# Substitutions in a nanobody against NusG

The target was the transcription termination/antitermination protein NusG from Thiohalocapsa.

Target sequence: MSERLRWHVVRTKPRQETIALTNLQRQGYETFLPQYRTTIGKRRKPATVPLFPGYIFVGIQPAQQAYDPIRSTFGTLGLVRFGDRIPALPQHIIDTLRERERRILHPQATHFAPGDTVLIVDGPFAGLNGIFQVASGSERVRILLDLLGRTVTATVDKANIAPRP

Starting nanobody, numbered sequentially like the target: QVQLVESGGGLVQAGGTLKLSCAASGSVSIIESMAWYRQAPGKQRELVASITYSDSTLYADSVKGRFTISKDNAENTLYLRMNSLKPEDTAVYYCKALVSRPGDEYVYWGQGTQVTVSS

The predicted pose of the binder on its target:
Amino acid sequence: MSERLRWHVVRTKPRQETIALTNLQRQGYETFLPQYRTTIGKRRKPATVPLFPGYIFVGIQPAQQAYDPIRSTFGTLGLVRFGDRIPALPQHIIDTLRERERRILHPQATHFAPGDTVLIVDGPFAGLNGIFQVASGSERVRILLDLLGRTVTATVDKANIAPRP
Amino acid sequence: QVQLVESGGGLVQAGGTLKLSCAASGSVSIIESMAWYRQAPGKQRELVASITYSDSTLYADSVKGRFTISKDNAENTLYLRMNSLKPEDTAVYYCKALVSRPGDEYVYWGQGTQVTVSS
């Protein structure tokens, strides 16, 4: 007994990603909230933060589950839509995010300037391309990522990016 | 092809303890999450507890503090330790797994194991 899963993007209010995820899980939807462990603030306190603040992924079994309850789920603002359609997230995006959790780190040293295209080789965003914006301290960098036509800003370890040839 | 086989159900007196197991076998790539659901006669199937690859857990309010979900990734086995059982916990308990393959993710269900709690 098996069913192929369709992945979609759900908007949440900022800082309500876990609440939305919990409430969707209780209704029987599969959920994915990609997070990463980092240090936050100048005192470097450990924290787990969403990779994409204000977004979670929901996996839907279309033969058995309706889409409508997601809009009214506490913590959600609704499914991401383009016009009349609710686009499925390409599976390779989900695959890439999941592989990040399982892969061993192989960092490369390099020099980056604002506007450079970078490949993320490890860490929470491994396998994605981004645009280098600025160094954030000696070991961190801020990059722009494109996800479903939306630009998101992420801060990653400098060791986890590589230049694009 | 993944098969999920539940075991450990049975008849127990109220206040008792049971441990359910769910073994995943077959062409198992990576299990992204597993969960226990239950269905009492005449009721809809409901989530009992879930656990993700990264060990995040979720429990139904009715079982918090009494049930503990856990897994053994090396053996692809999910567990549910049920303490302080109540007659209201009587149901068929089902294992669910989300399995990741290149390009696809699939949901699998087990056949269920009966738990009966007598007063």

All structures and binding outcomes described here were predicted by computation, not measured.

## S33I, S50G and Y108I

This variant was predicted to destabilize the complex greatly relative to the reference, the best design so far, which here was the starting nanobody. In the reference, S33 in CDR1 hydrogen-bonded to target E30, framework-adjacent S50 in CDR2 grazed target Q25, and Y108 in CDR3 rested against target S2. The variant had no reliable pose, so its contacts could not be read. Isoleucine cannot hydrogen-bond to a carboxylate through its side chain, a plausible cost, but any of the substitutions could have contributed.

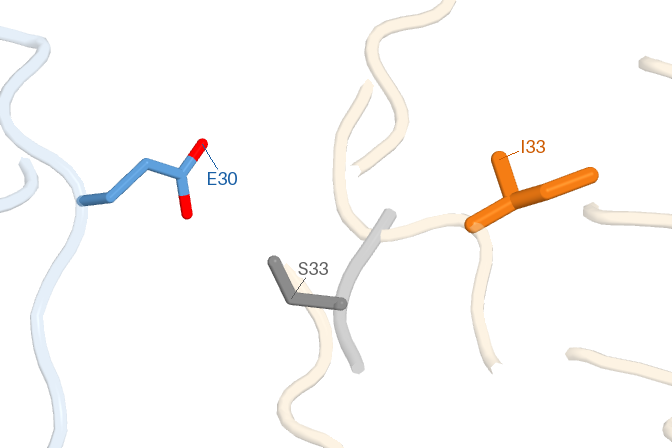
S33I near target E30, with the variant overlaid on the reference pose, the old side chain gray, the new one orange and target residues blue. These views use one predicted model apiece and draw its polar contacts as dashes; some don't hold up in repeat predictions, and the text doesn't count them.

## S33R and E105D

Predicted affinity increased with this pair, which became the reference. R33 replaced the serine's hydrogen bond with a salt bridge to target E30 and also lay against target Q25. In CDR3, the shorter D105 preserved the glutamate's polar contacts: a backbone pairing with target L5, hydrogen bonds to W7 and Q91, and a salt bridge to R98. Binder Y37 also gained contact with target G28. Charge pairing at E30 may have helped, though neither substitution was tested alone.

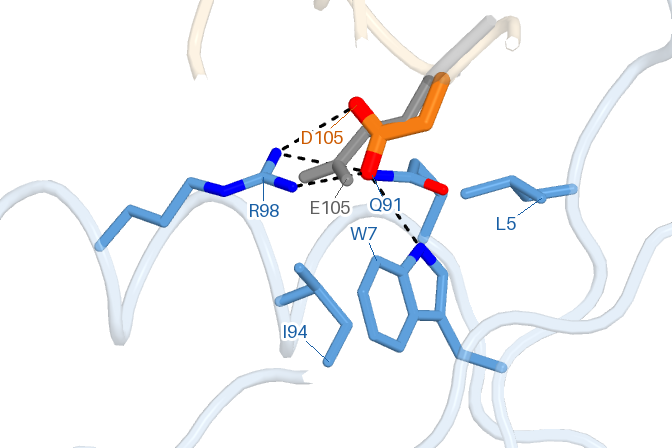
E105D among target L5, W7, Q91, I94 and R98.

## R33M

Methionine at binder position 33 was computed to be unfavorable. Arginine had contacted target Q25 and formed a salt bridge with E30, whereas methionine only brushed E30. Since both side chains are long and flexible, the loss of a polar partner for the carboxylate was the likely cause.

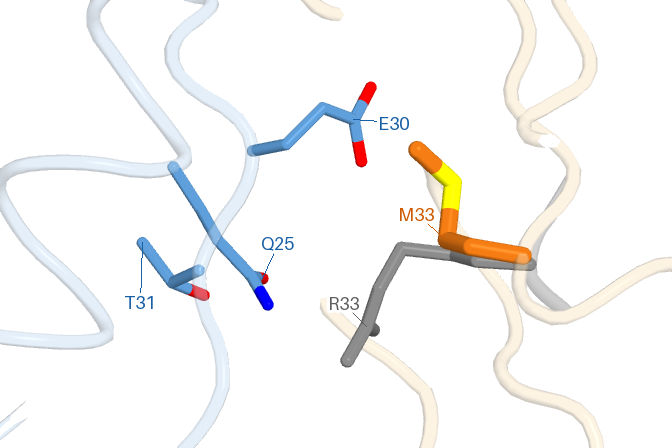
R33M beside target Q25, E30 and T31.

## D105K and Y108S

These CDR3 substitutions were predicted to destabilize the complex. K105 kept the backbone pairing with target L5 and formed a salt bridge with D95, but it lost the hydrogen bonds to W7 and Q91 and placed a positive charge near R98. S108 hydrogen-bonded to target S2, where tyrosine had packed. The pose also shifted, and binder E32 lost its contacts with target R98 and R102. The site around position 105 appeared better suited to an acid, although Y108S may have shared the cost.

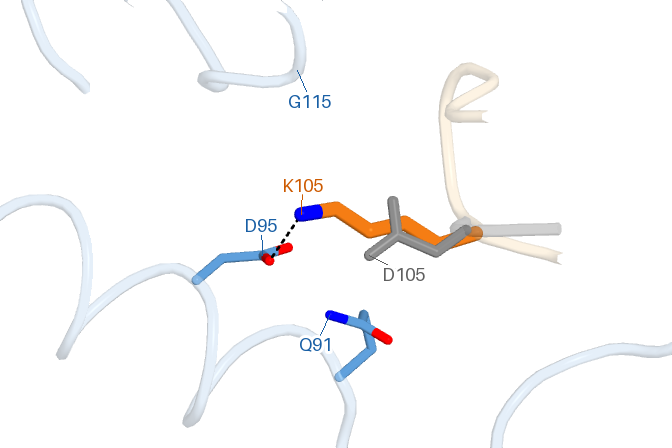
D105K with target Q91, D95 and G115, the earlier binder overlaid on the new pose.

## I30T, G103R and D104S

Predicted affinity was essentially unchanged, and the reference was retained. In CDR1, T30 grazed target R102 just as isoleucine had. In CDR3, R103 made backbone hydrogen bonds with target R4 and D95, while S104 stayed against R4 but gave up the aspartate's salt bridge. Binder S50 gained a hydrogen bond to target Q25. Gains and losses may have cancelled, or each may have been small.

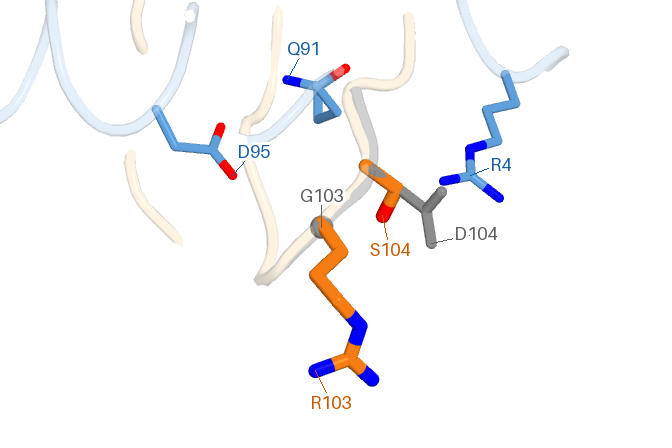
G103R and D104S near target R4, Q91 and D95.

## R33Y and L58F

This variant was computed to be strongly unfavorable. It removed the arginine paired with target E30 and enlarged the CDR2 leucine that lay on target T22 and Q25. No dependable pose emerged to show what the rings did. A rigid, uncharged tyrosine may have fitted poorly beside E30, but this variant could not separate the substitutions.

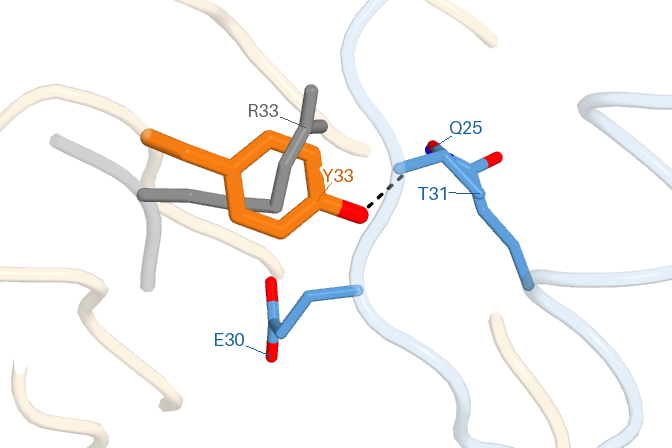
R33Y beside target Q25, E30 and T31.

## E32R and R33S

These CDR1 substitutions had a neutral effect on predicted affinity and were not kept. R32 still lay against target R98, now with like charges close together, and the glutamate's salt bridge to R102 was gone. S33 restored the original hydrogen bond to target E30, and binder S100 gained one to R98. The result suggested that position 32 did not need an acid, and that a small hydrogen-bond donor could serve at 33 in this setting.

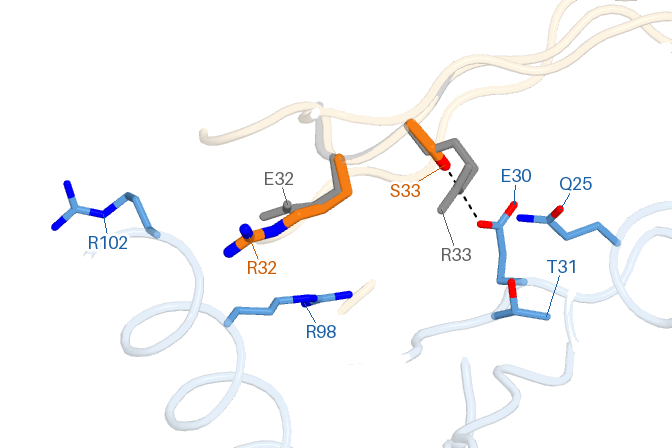
E32R and R33S with target Q25, E30, T31, R98 and R102.

## R33S, D105Y and V107L

Predicted affinity decreased sharply with this combination, which yielded no trustworthy pose. In the reference, D105 had engaged target L5, W7, Q91 and R98, while nearby V107 paired its backbone with target E3 and packed against L5 and Q61. Because serine at 33 had just been tolerated, the CDR3 changes were the likelier cause. Tyrosine at 105 would remove the charge facing R98 and might crowd its neighbors, though V107L could not be excluded.

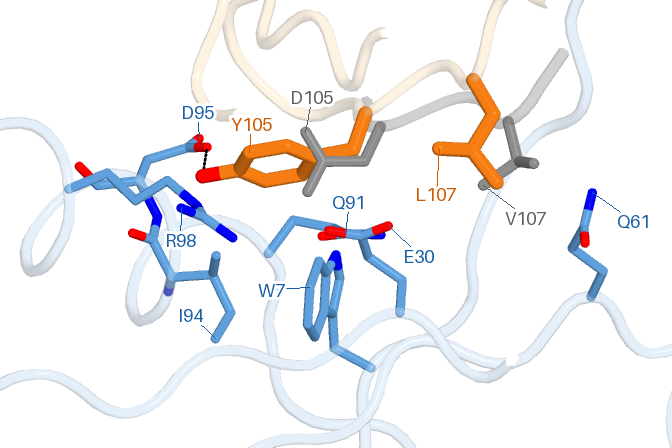
D105Y and V107L among target W7, E30, Q61, Q91, I94, D95 and R98.

## K96N

This substitution at the base of CDR3 was predicted to destabilize the complex. Lysine had hydrogen-bonded to the backbone of target G28 and formed a salt bridge with E30. Asparagine made only marginal contact with E30. Although polar, it probably lacked both the reach and the charge that this site rewarded.

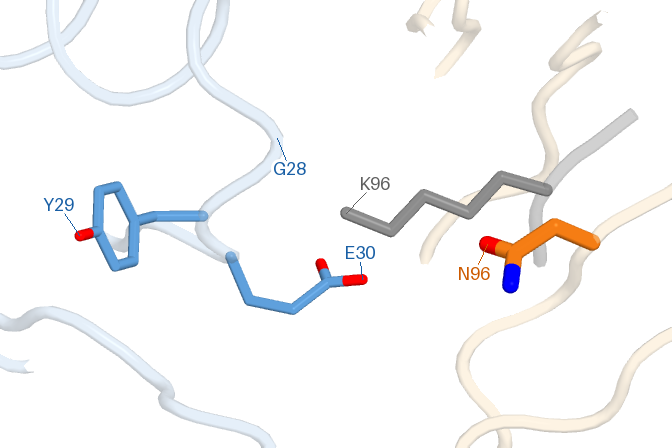
K96N near target G28, Y29 and E30.

## I30R and L58F

The pair left predicted affinity about level, so the reference stood. R30 packed against target R102, at the price of bringing positive charges together. F58 kept contact with target T22 but not Q25, and binder L47 lost contact with target R26. Tolerance of phenylalanine here pointed to R33Y as the main liability in the earlier variant containing L58F.

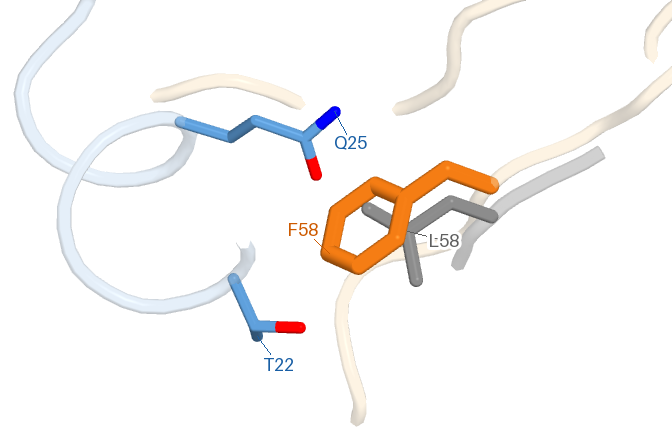
L58F beside target T22 and Q25.

## S54Y

Tyrosine at this CDR2 position was predicted to stabilize the complex, and the variant became the reference. Serine had made no persistent contact with the target. Y54 packed against target R102, H106, A109 and H111 and hydrogen-bonded to R102 and H111. Elsewhere, binder L47 gained a backbone hydrogen bond with target R26. Aromatic rings sit well against arginine and histidine, and this one probably helped by covering a surface beyond the serine's reach.

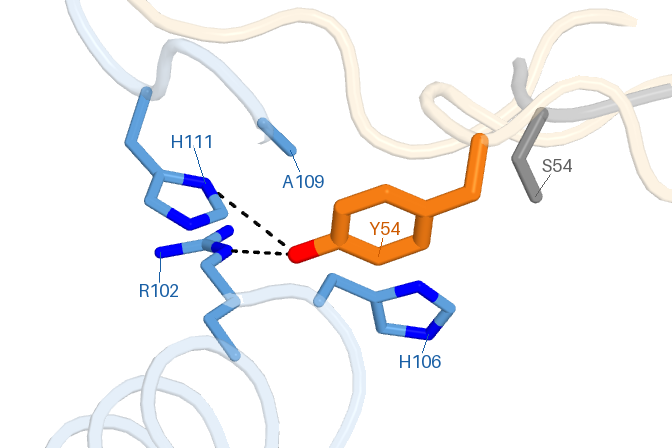
S54Y with target R102, H106, A109 and H111.

## I30L and E32I

Predicted affinity showed no clear change, and neither CDR1 substitution was carried forward. L30 lost the contact that isoleucine had made with target H111. I32 remained against target R98 but could not maintain the glutamate's salt bridges to R98 and R102. Again, those charge pairs appeared dispensable, perhaps because water competes well for exposed charges.

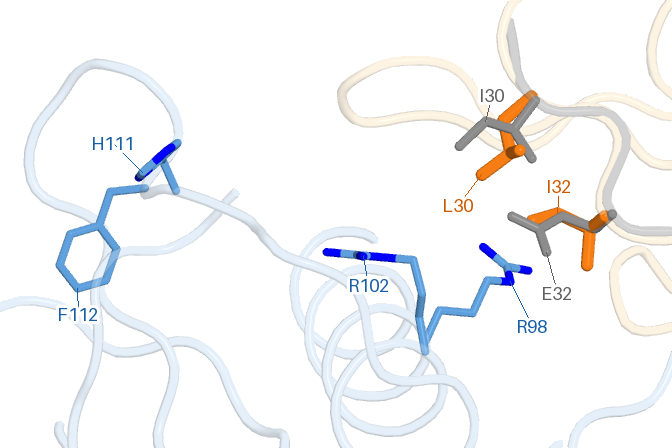
E32I and I30L near target R98, R102, H111 and F112.

## E32Y, S100Y and P102G

This combination was computed to be favorable and became the reference. Y32 lay against target R98 without the former salt bridges. In CDR3, Y100 packed on and hydrogen-bonded to target D95, whereas serine had only skimmed R98. G102 lost the proline's slight contact with D95. Binder R33 regained contact with target Q25, while binder L47 and D61 lost polar contacts with target R26, and binder G103 lost its bond to D95. Added aromatic surface on the target helix may have outweighed these losses, but no substitution could be credited individually.

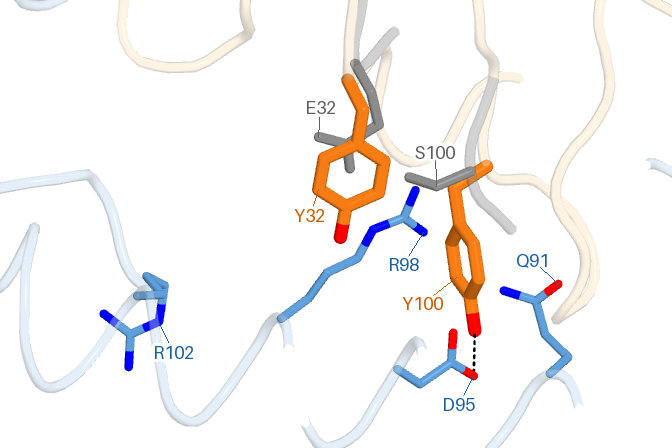
S100Y and E32Y with target Q91, D95, R98 and R102.

## Y54N and L98P

A large decrease in predicted affinity followed these substitutions. N54 retained none of the tyrosine's packing against target R102, H106 and A109. P98 in CDR3 still contacted target E30, as leucine had, but the pose shifted, and binder R33 and K96 lost packing against target Q25 and E30, respectively. Both the missing ring and a backbone constrained by proline may have contributed.

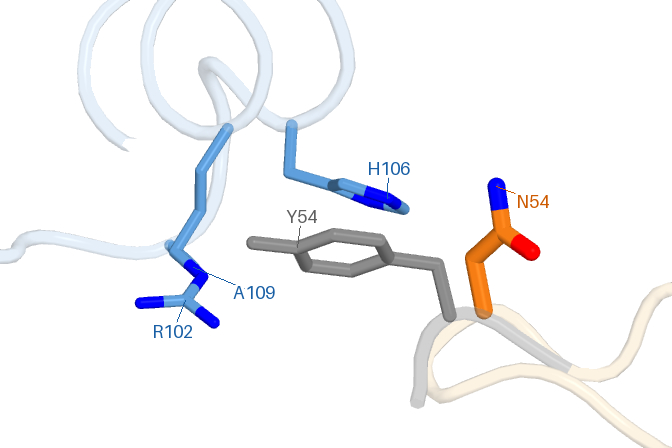
Y54N near target R102, H106 and A109.

## Y54D

Aspartate at binder position 54 was predicted to destabilize the complex. Despite the positive charge of nearby target R102, it formed no lasting contact, and the tyrosine's packing against R102, H106 and A109 disappeared. Serine, asparagine and aspartate had all failed to engage this patch, suggesting that it required reach and surface area that a short polar side chain could not supply.

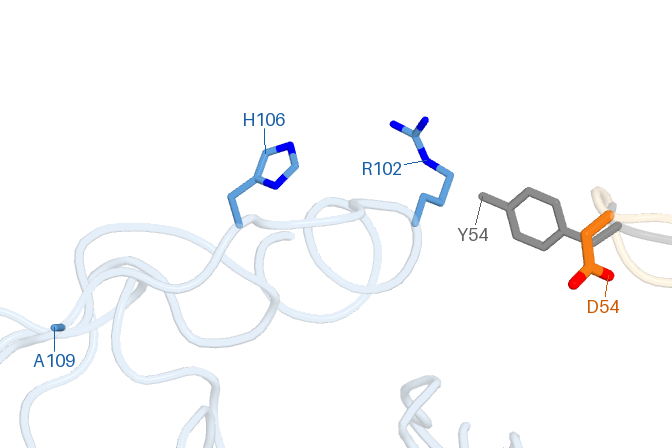
Y54D near target R102, H106 and A109.

## The final design and the target's preferences

The best design carried E32Y, S33R, S54Y, S100Y, P102G and E105D. Its predicted affinity was far higher than that of the starting nanobody, and its interface was modelled with confidence.

Final sequence: QVQLVESGGGLVQAGGTLKLSCAASGSVSIIYRMAWYRQAPGKQRELVASITYYDSTLYADSVKGRFTISKDNAENTLYLRMNSLKPEDTAVYYCKALVYRGGDDYVYWGQGTQVTVSS

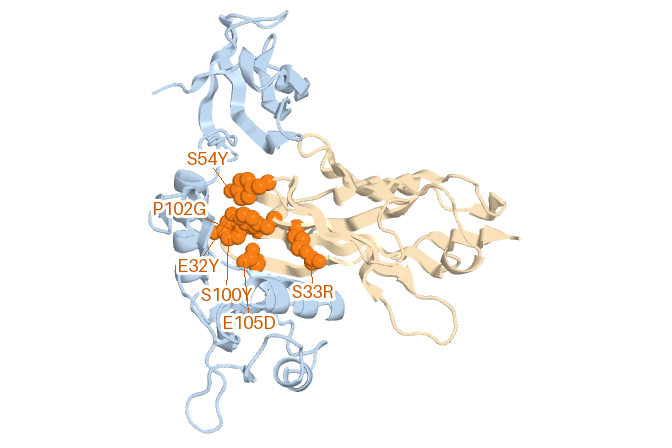
The final complex, with the target pale blue, the binder pale orange and side chains that differ from the start as orange spheres.

The predictions favored polar partners for target E30: a long, positively charged lysine at binder position 96, and arginine at 33, where serine was tolerated in one setting. They also favored an acid at binder position 105, facing target W7, Q91 and R98, with its backbone paired to L5. Tyrosine was preferred at 54, against target R102, H106 and A109. Tyrosines at 32 and 100, against target R98 and D95, were favorable as a set with G102. Binder positions 30 and 32 accepted varied chemistry, and 58 accepted leucine or phenylalanine.

The predictions argued against methionine at 33, asparagine at 96 and short polar residues at 54. With less certainty, because other substitutions accompanied them, they also disfavored isoleucine or tyrosine at 33, lysine or tyrosine at 105, and proline at 98.